# Fitting a minibinder to a RimJ/RimL acetyltransferase

A glutamate on a β-strand places a negative charge within a site built mostly from loops and helical surface. It belongs to the target, a RimJ/RimL family protein N-acetyltransferase from Hyphomicrobiales. All structures and binding effects described here were computed, not measured.

Target sequence: MHLETDRLILRDWQDGDRDPFAEMGQDPEVMRFFPSLLSRRESDALIDKAMSKQAADGFCFVPVEEKATGRFLGFTGLSRPSYPKSLPFDPCVEIGWRFARSAWGKGYASEAAREWLRFGFATLGLDEVVAFTTRTNLKSQAVMQRIGMITRPEDDFPHPMLASDHPLVEHVLYRLQKSSWSAAEPTPTR

Starting 84-residue minibinder: MSEEEVEAVMVSLYQQYPFSGEPKDVIEFLAIVAADRGLTKEQFLRVFAKVLERLGFPEDEVRRYVEEARRFAAENPEKYFAER

The two are predicted to dock like this:
Amino acid sequence: MHLETDRLILRDWQDGDRDPFAEMGQDPEVMRFFPSLLSRRESDALIDKAMSKQAADGFCFVPVEEKATGRFLGFTGLSRPSYPKSLPFDPCVEIGWRFARSAWGKGYASEAAREWLRFGFATLGLDEVVAFTTRTNLKSQAVMQRIGMITRPEDDFPHPMLASDHPLVEHVLYRLQKSSWSAAEPTPTR
Amino acid sequence: MSEEEVEAVMVSLYQQYPFSGEPKDVIEFLAIVAADRGLTKEQFLRVFAKVLERLGFPEDEVRRYVEEARRFAAENPEKYFAER
């Protein structure tokens, strides 16, 4: 995988990413919407799973590198959810991101996500990309809105893998259709 | 951590990260989660079965995964699990 934006490189996982990814998993602000922090072994195992899924599907979540410094900033990408219970909107391709706290507030999530949308619609030929998160994750929802994804209250859903009384059970769904993306995409005049 | 707390962590982590769907990969990841939070091998096996049921695995798949998890735990007791 090699995708580029003005400031970012979206690329395959490397061994050097394991330390900074593990640091993210120990940051309580980065992990705020997760039930616990990640151990080093859990962090490494998640990288291995993402690499395996990328090999199987041709895409998954991959590192974001800052061009100016070569620093690992976090991960972004597209993924096909594989829950045992179908999501109400399956089959789908989701877009997601998670950044180190030092990378927040710089527009990196939106910048990387726009390139993933271009790749998904123009290269993979997808008709739709979705994103979903807990109702309380307002920062991620703001990114979804900035990249042109739309939510409707009737699309809210209880996460099928959580109990009905779980505090994180309520999720919001954002969608972007290829046709809407194409109509809104700035057309180069040259 | 209690078994109930580790169960919730396992469910959440499984939902948020991609998996290949091979039993070995699921078992190894969730064994790491259990072991790093202080569960014994027997506690892991109990919680693992409950997690798969909550994740909606069909009953025959739960049995298959649990059987493979027993073999995994027997072959790797000291690598992952503390004695309790």

## Variant 1: Y17L/P18D

In binder helix 1, Y17 lay against target L46 and hydrogen-bonded to R98, while P18 grazed target K53. The variant was predicted to bind more tightly, and both substitutions were kept.

L17 contacted target F34 and L46. D18 formed a salt bridge with target K53, touched P81 and hydrogen-bonded to the S82 backbone. These gains may have outweighed its closeness to the negative charge of target E94.

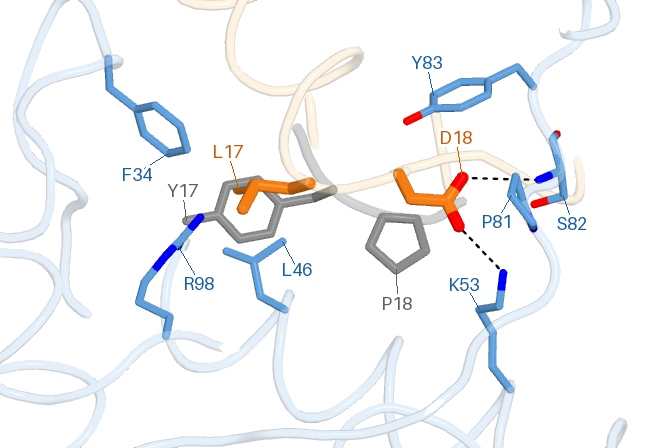
Y17L/P18D near target F34, L46, K53 and S82, with old side chains gray, new ones orange and target residues blue. Throughout, dashed lines are the polar contacts of just the one model drawn; the text goes by what most predictions agree on, which may be fewer bonds.

## Variant 2: M1A/D18Q/L55R/Y80I

Binder D18 paired with target K53, and L55 in helix 3 touched target M161. In the binder's loops, M1 had no lasting contact and Y80 brushed target R41. The modelled interaction got weaker.

Q18 hydrogen-bonded to target S79 and E94, and R55 to the target backbone from H159 to L162. Because hydrogen bonds largely replace bonds to water, these perhaps failed to repay the lost salt bridge.

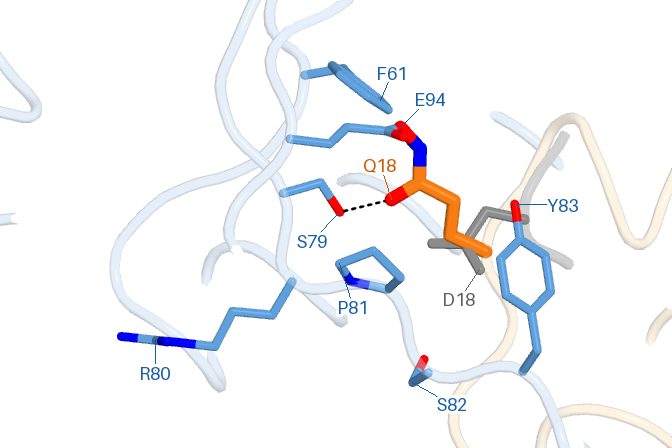
D18Q beside target S79, S82 and E94.

## Variant 3: D18H/V26I/P77S

Binder D18 held the salt bridge, whereas V26 in helix 2 and P77 in a loop had no regular target partner. This combination scored below the best design so far.

H18 hydrogen-bonded to target E94 and S79, but the K53 pairing disappeared and binder L17 left target F34. Either loss could have contributed.

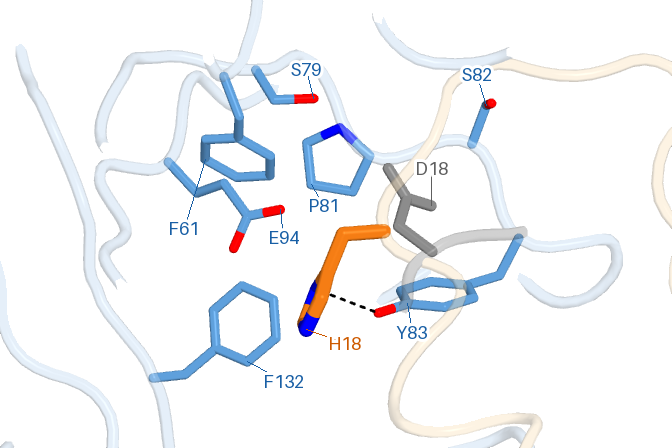
D18H with target S79, E94 and F132.

## Variant 4: Q16H/D18K/S20A/E83K

Near the salt-bridging D18, binder Q16 touched target F33 and F34, and loop residue S20 hydrogen-bonded to target K49 and S82. Binder E83 lay outside the interface. Together, the substitutions were predicted to weaken binding greatly.

No reliable pose emerged. Repulsion between binder K18 and target K53 is only a guess at the cause.

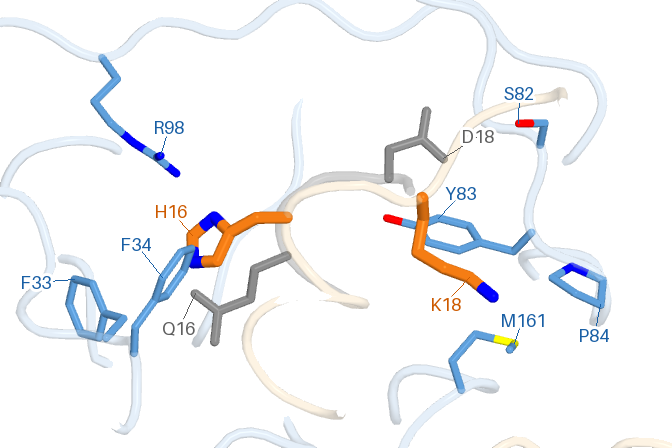
Q16H/D18K laid onto the earlier pose, near target F33, F34 and S82.

## Variant 5: V11A/D18H/G56Q

Binder V11 in helix 1 and G56 in a loop skimmed target M161 and K85, respectively, while D18 engaged target K53. Predicted binding stayed about the same, and variant 1 remained the best design so far.

H18 now rested on target F61. A new salt bridge between binder R54 and target D165 may have offset the one lost.

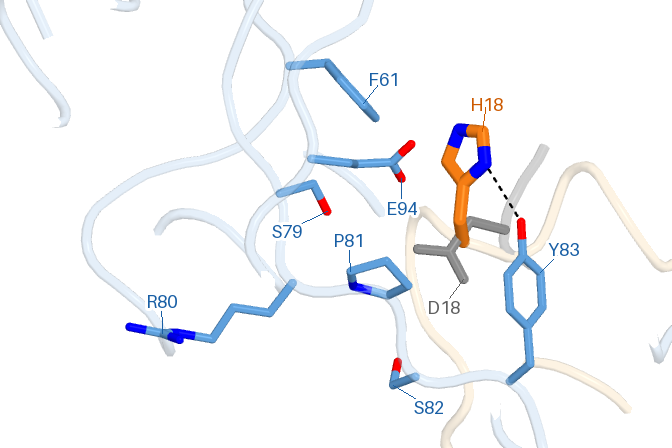
D18H among target F61, P81 and E94.

## Variant 6: L13W/F29M

Binder L13 in helix 1 contacted target F34 and L38, and F29 in helix 2 covered target E42, A45 and L46. The variant was predicted to bind more weakly.

W13 hydrogen-bonded to target S36 and reached L38, E42 and L46, while M29 met target A45, L46 and K49. The bulky tryptophan may have displaced its neighbours, since binder Q16 and L17 both lost contacts.

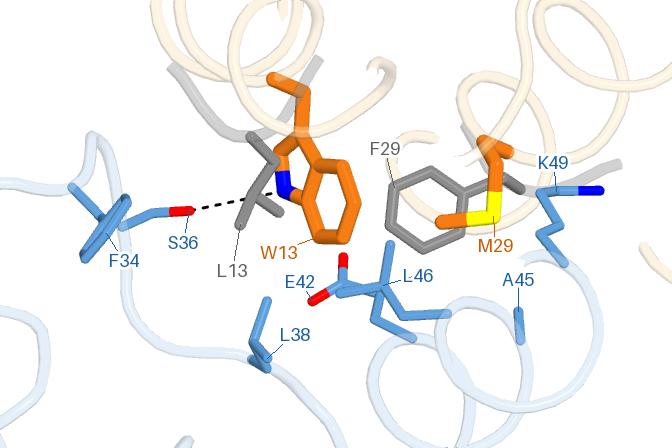
L13W/F29M against target S36, L38, E42 and L46.

## Variant 7: D18H/S20A/F48Y

Binder D18 and S20 both hydrogen-bonded to target S82, while F48 in helix 3 had no steady partner on the target. The modelled interaction got stronger, and all three substitutions were carried forward.

H18 hydrogen-bonded to target E94 and touched F132. Both H18 and A20 paired backbone to backbone with target S82, and binder F19 gained target A50, K53 and C60. Histidine plausibly relieved repulsion from E94, but earlier D18H variants had not improved, so its companions probably mattered.

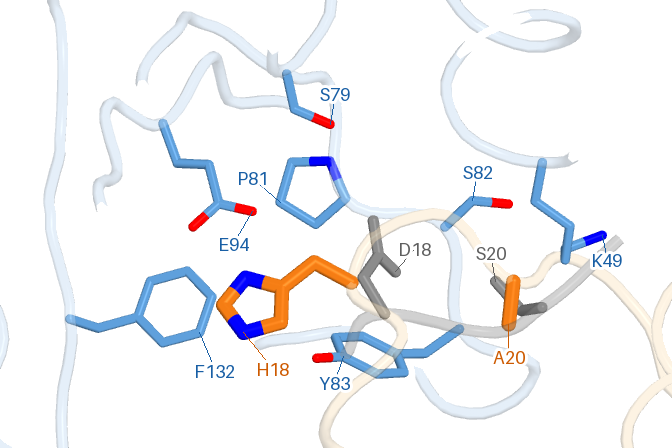
D18H/S20A beside target S82, E94 and F132.

## Variant 8: S12L/A20M

In helix 1, binder S12 touched target P35 and hydrogen-bonded to H166, while A20 paired with target S82. The variant scored far below the best design so far.

L12 met target P35 and L162, and M20 turned to target L46 and K49. Binder positions 20 and 21 both lost their backbone bonds to target S82, suggesting that a long side chain fitted this loop poorly.

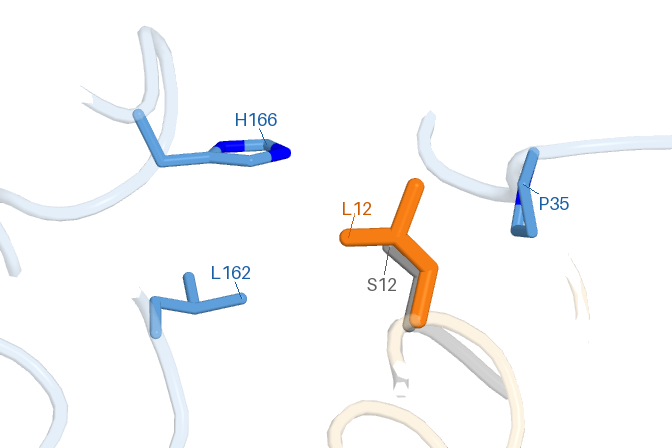
S12L near target P35, L162 and H166.

## Variant 9: H18M/E22N/A49S/Y65W

Binder H18 bonded to target E94 and S82, and loop residue E22 grazed target P84. Binder A49 and Y65, in helices 3 and 4, were off the interface. The modelled interaction became much weaker.

The binder could not be placed with confidence. Methionine cannot donate histidine's side-chain hydrogen bond, which may be part of the reason.

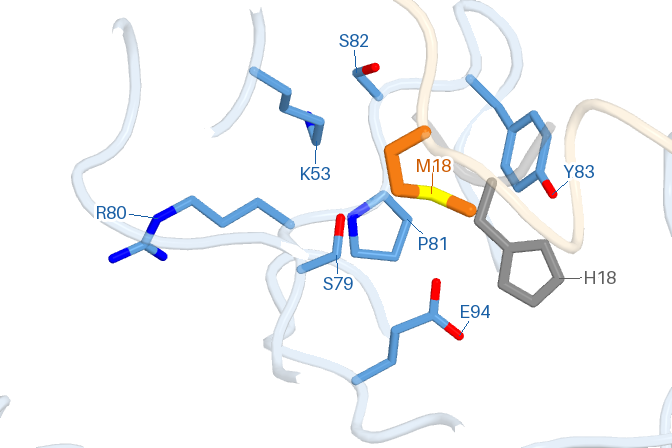
H18M with target S79, S82 and E94.

## Variant 10: S12G/Q16P/H18E/F19Y

Along helix 1, binder S12, Q16 and H18 touched target P35, F34 and E94, respectively. F19 nestled among target K49, A50, K53, C60 and F61. This set was predicted to weaken binding sharply.

The pose was too uncertain to interpret, although binder E18 might have repelled target E94.

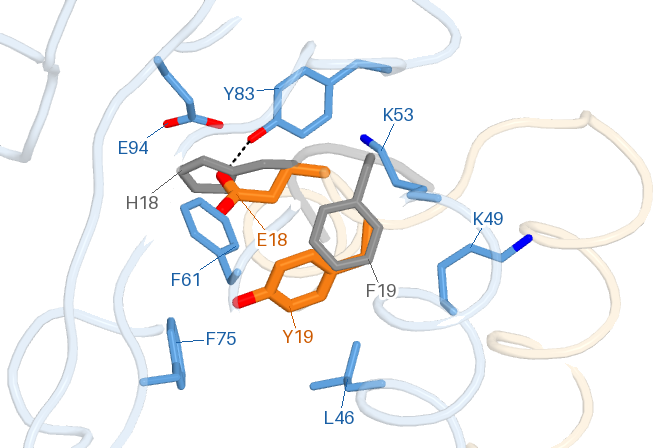
H18E/F19Y near target K49, K53, F61 and E94.

## Variant 11: V11A/Q16P/V26I/Y65W

Binder V11 brushed target M161 and L162, Q16 lay on target F34, and V26 and Y65 made no stable target contact. The variant was predicted to bind far more tightly, and all four substitutions were kept.

The pose shifted. A11 met target P35, P16 settled on target L46, I26 skimmed target P84, and W65 stayed off the interface. Binder L13 and Y14 gained target M161 and F34, respectively. A smaller residue and a rigid proline may have reseated helix 1, though Q16P had also appeared in variant 10 and cannot take sole credit.

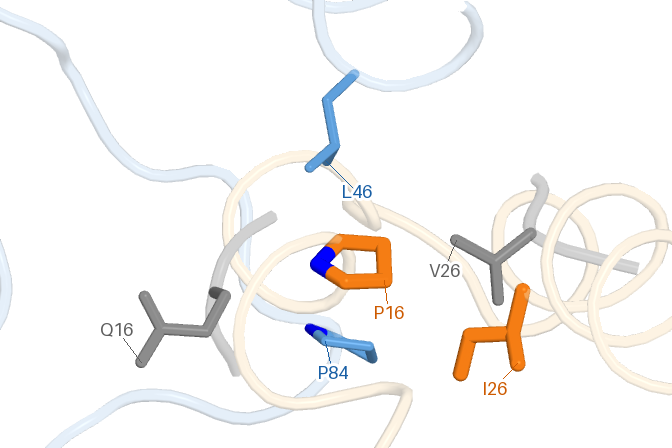
Q16P/V26I by target L46 and P84, with the old binder laid onto the new pose.

## Variant 12: M10V/S12G/H18Y/R54Q

Binder M10 and S12 touched the target only lightly. H18 hydrogen-bonded to target S79, S82 and E94, and R54 in helix 3 to the backbone of target P160. The result scored below the best design so far.

Y18 preserved histidine's bonds, while Q54 switched to the backbone of target M161. Binder E7, L13 and I32 lost contacts. Glycine may have loosened helix 1, but the contacts singled out no cause.

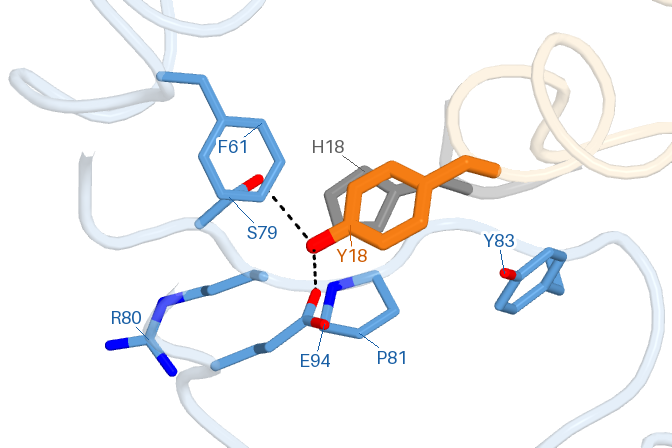
H18Y among target F61, S79, Y83 and E94.

## Variant 13: L17Q/H18F/E22D/E67A

Binder L17 lay against target Y83, P84 and M161, and H18 linked target S79 and E94. Binder E22 grazed target P84, and E67 in helix 4 had no partner there. The substitutions were predicted to weaken binding.

Q17 hydrogen-bonded to target R98, D22 touched target S82, and F18 moved to target F21, L46, A50 and F75. A ring without polar atoms apparently could not hold histidine's place.

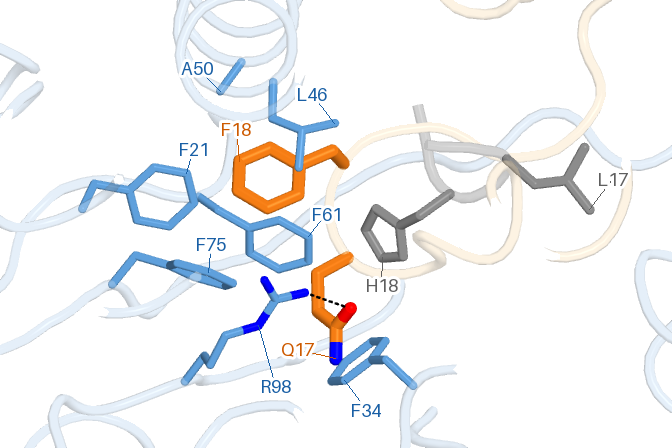
L17Q/H18F near target F21, F75 and R98, with the old binder laid onto the new pose.

## Variant 14: A11V/H18K

Binder A11 rested on target P35, and the H18 ring on target F61, P81 and Y83. The variant was predicted to bind much more weakly.

K18 formed a salt bridge with target E94 but lacked the bonds to S79 and S82, and V11 left target P35. Charge pairing seemingly could not make up for a poorer fit.

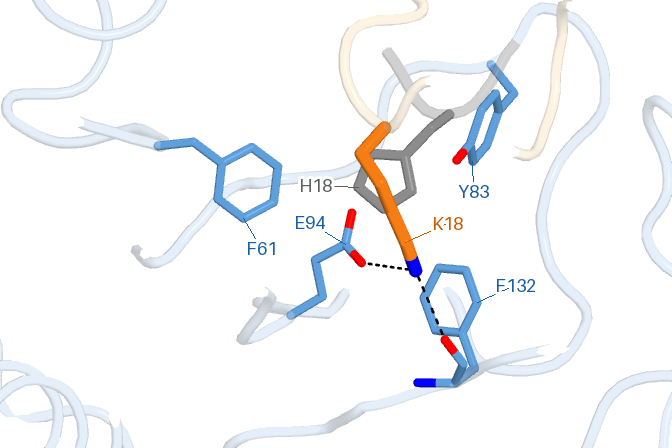
H18K beside target F61, Y83 and E94, with the old binder laid onto the new pose.

## Variant 15: Q15Y/A20G

In helix 1, binder Q15 touched target F34, L38 and L46 and hydrogen-bonded to R98. A20 held target S82 and P84. The modelled interaction weakened.

Y15 kept glutamine's partners and added target M31, but G20 made only glancing contact. A more flexible loop may have cost more than the larger ring gained.

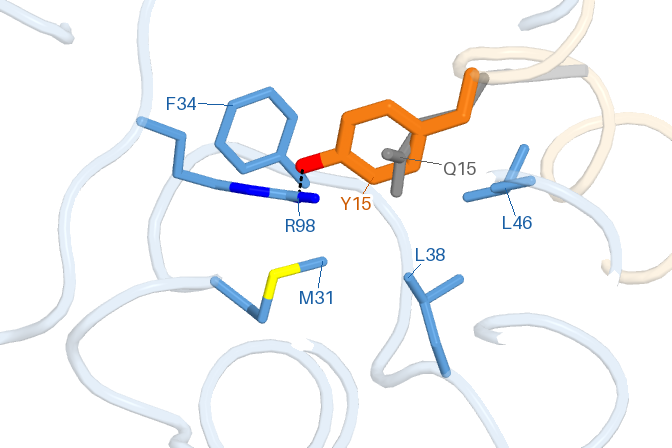
Q15Y among target M31, F34, L38, L46 and R98.

## Variant 16: G21V/A35Y

Binder loop residue G21 paired with the backbone of target S82, and A35 in helix 2 brushed target R41. The variant scored about level with the best design so far and was not kept.

V21 touched target Y83, and Y35 leaned on target R41. This added packing perhaps balanced the lost backbone bond.

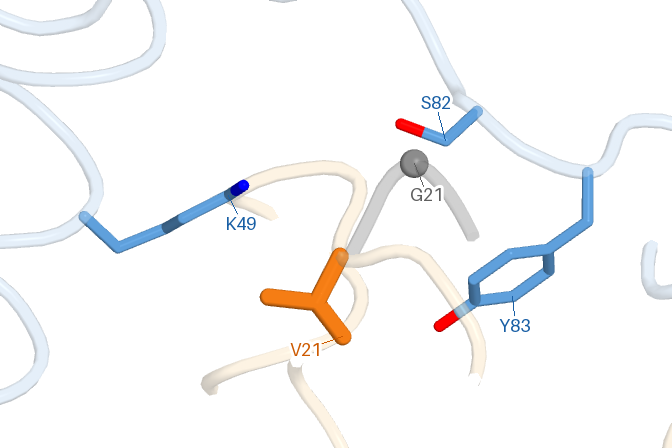
G21V near target K49, S82 and Y83, with the old binder laid onto the new pose.

## The final design

Variant 11 was best overall and was predicted to bind far more tightly than the starting design. It carried V11A/Q16P/Y17L/P18H/S20A/V26I/F48Y/Y65W, and its interface was modelled with confidence.

Final sequence: MSEEEVEAVMASLYQPLHFAGEPKDIIEFLAIVAADRGLTKEQFLRVYAKVLERLGFPEDEVRRWVEEARRFAAENPEKYFAER

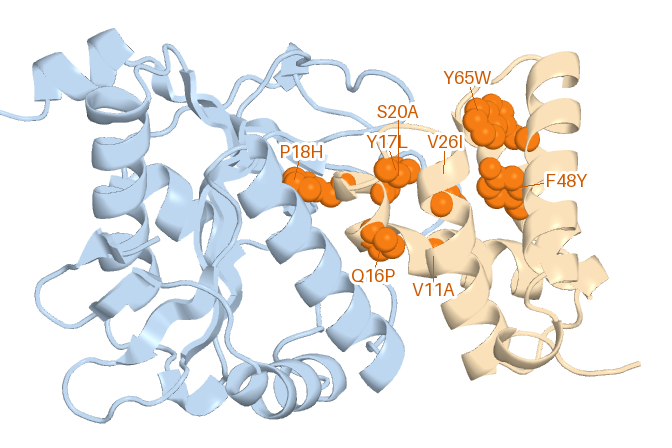
The final complex, with the target pale blue, the binder pale orange and substituted side chains as orange spheres.

## What this target wants

The predictions favored an interface carried by binder helix 1 and the following loop. At position 18 they favored histidine, a ring able to hydrogen-bond to target S79 and E94, together with alanine at 20 and backbone pairing to target S82.

Around that polar centre, they favored compact A11 and P16 on target P35 and L46, and nonpolar L13, L17 and L55 around target M161. Aromatic Y14 sat by target F34 and H171, aromatic F19 and F29 lay by target L46, and polar Q15 and D36 met target R98 and R41, respectively.

The predictions disfavored variants with lysine, glutamate or a nonpolar residue at binder position 18, methionine or glycine at 20, or leucine or glycine at 12. Each came with other substitutions, so these are cautions about combinations rather than rules for single residues.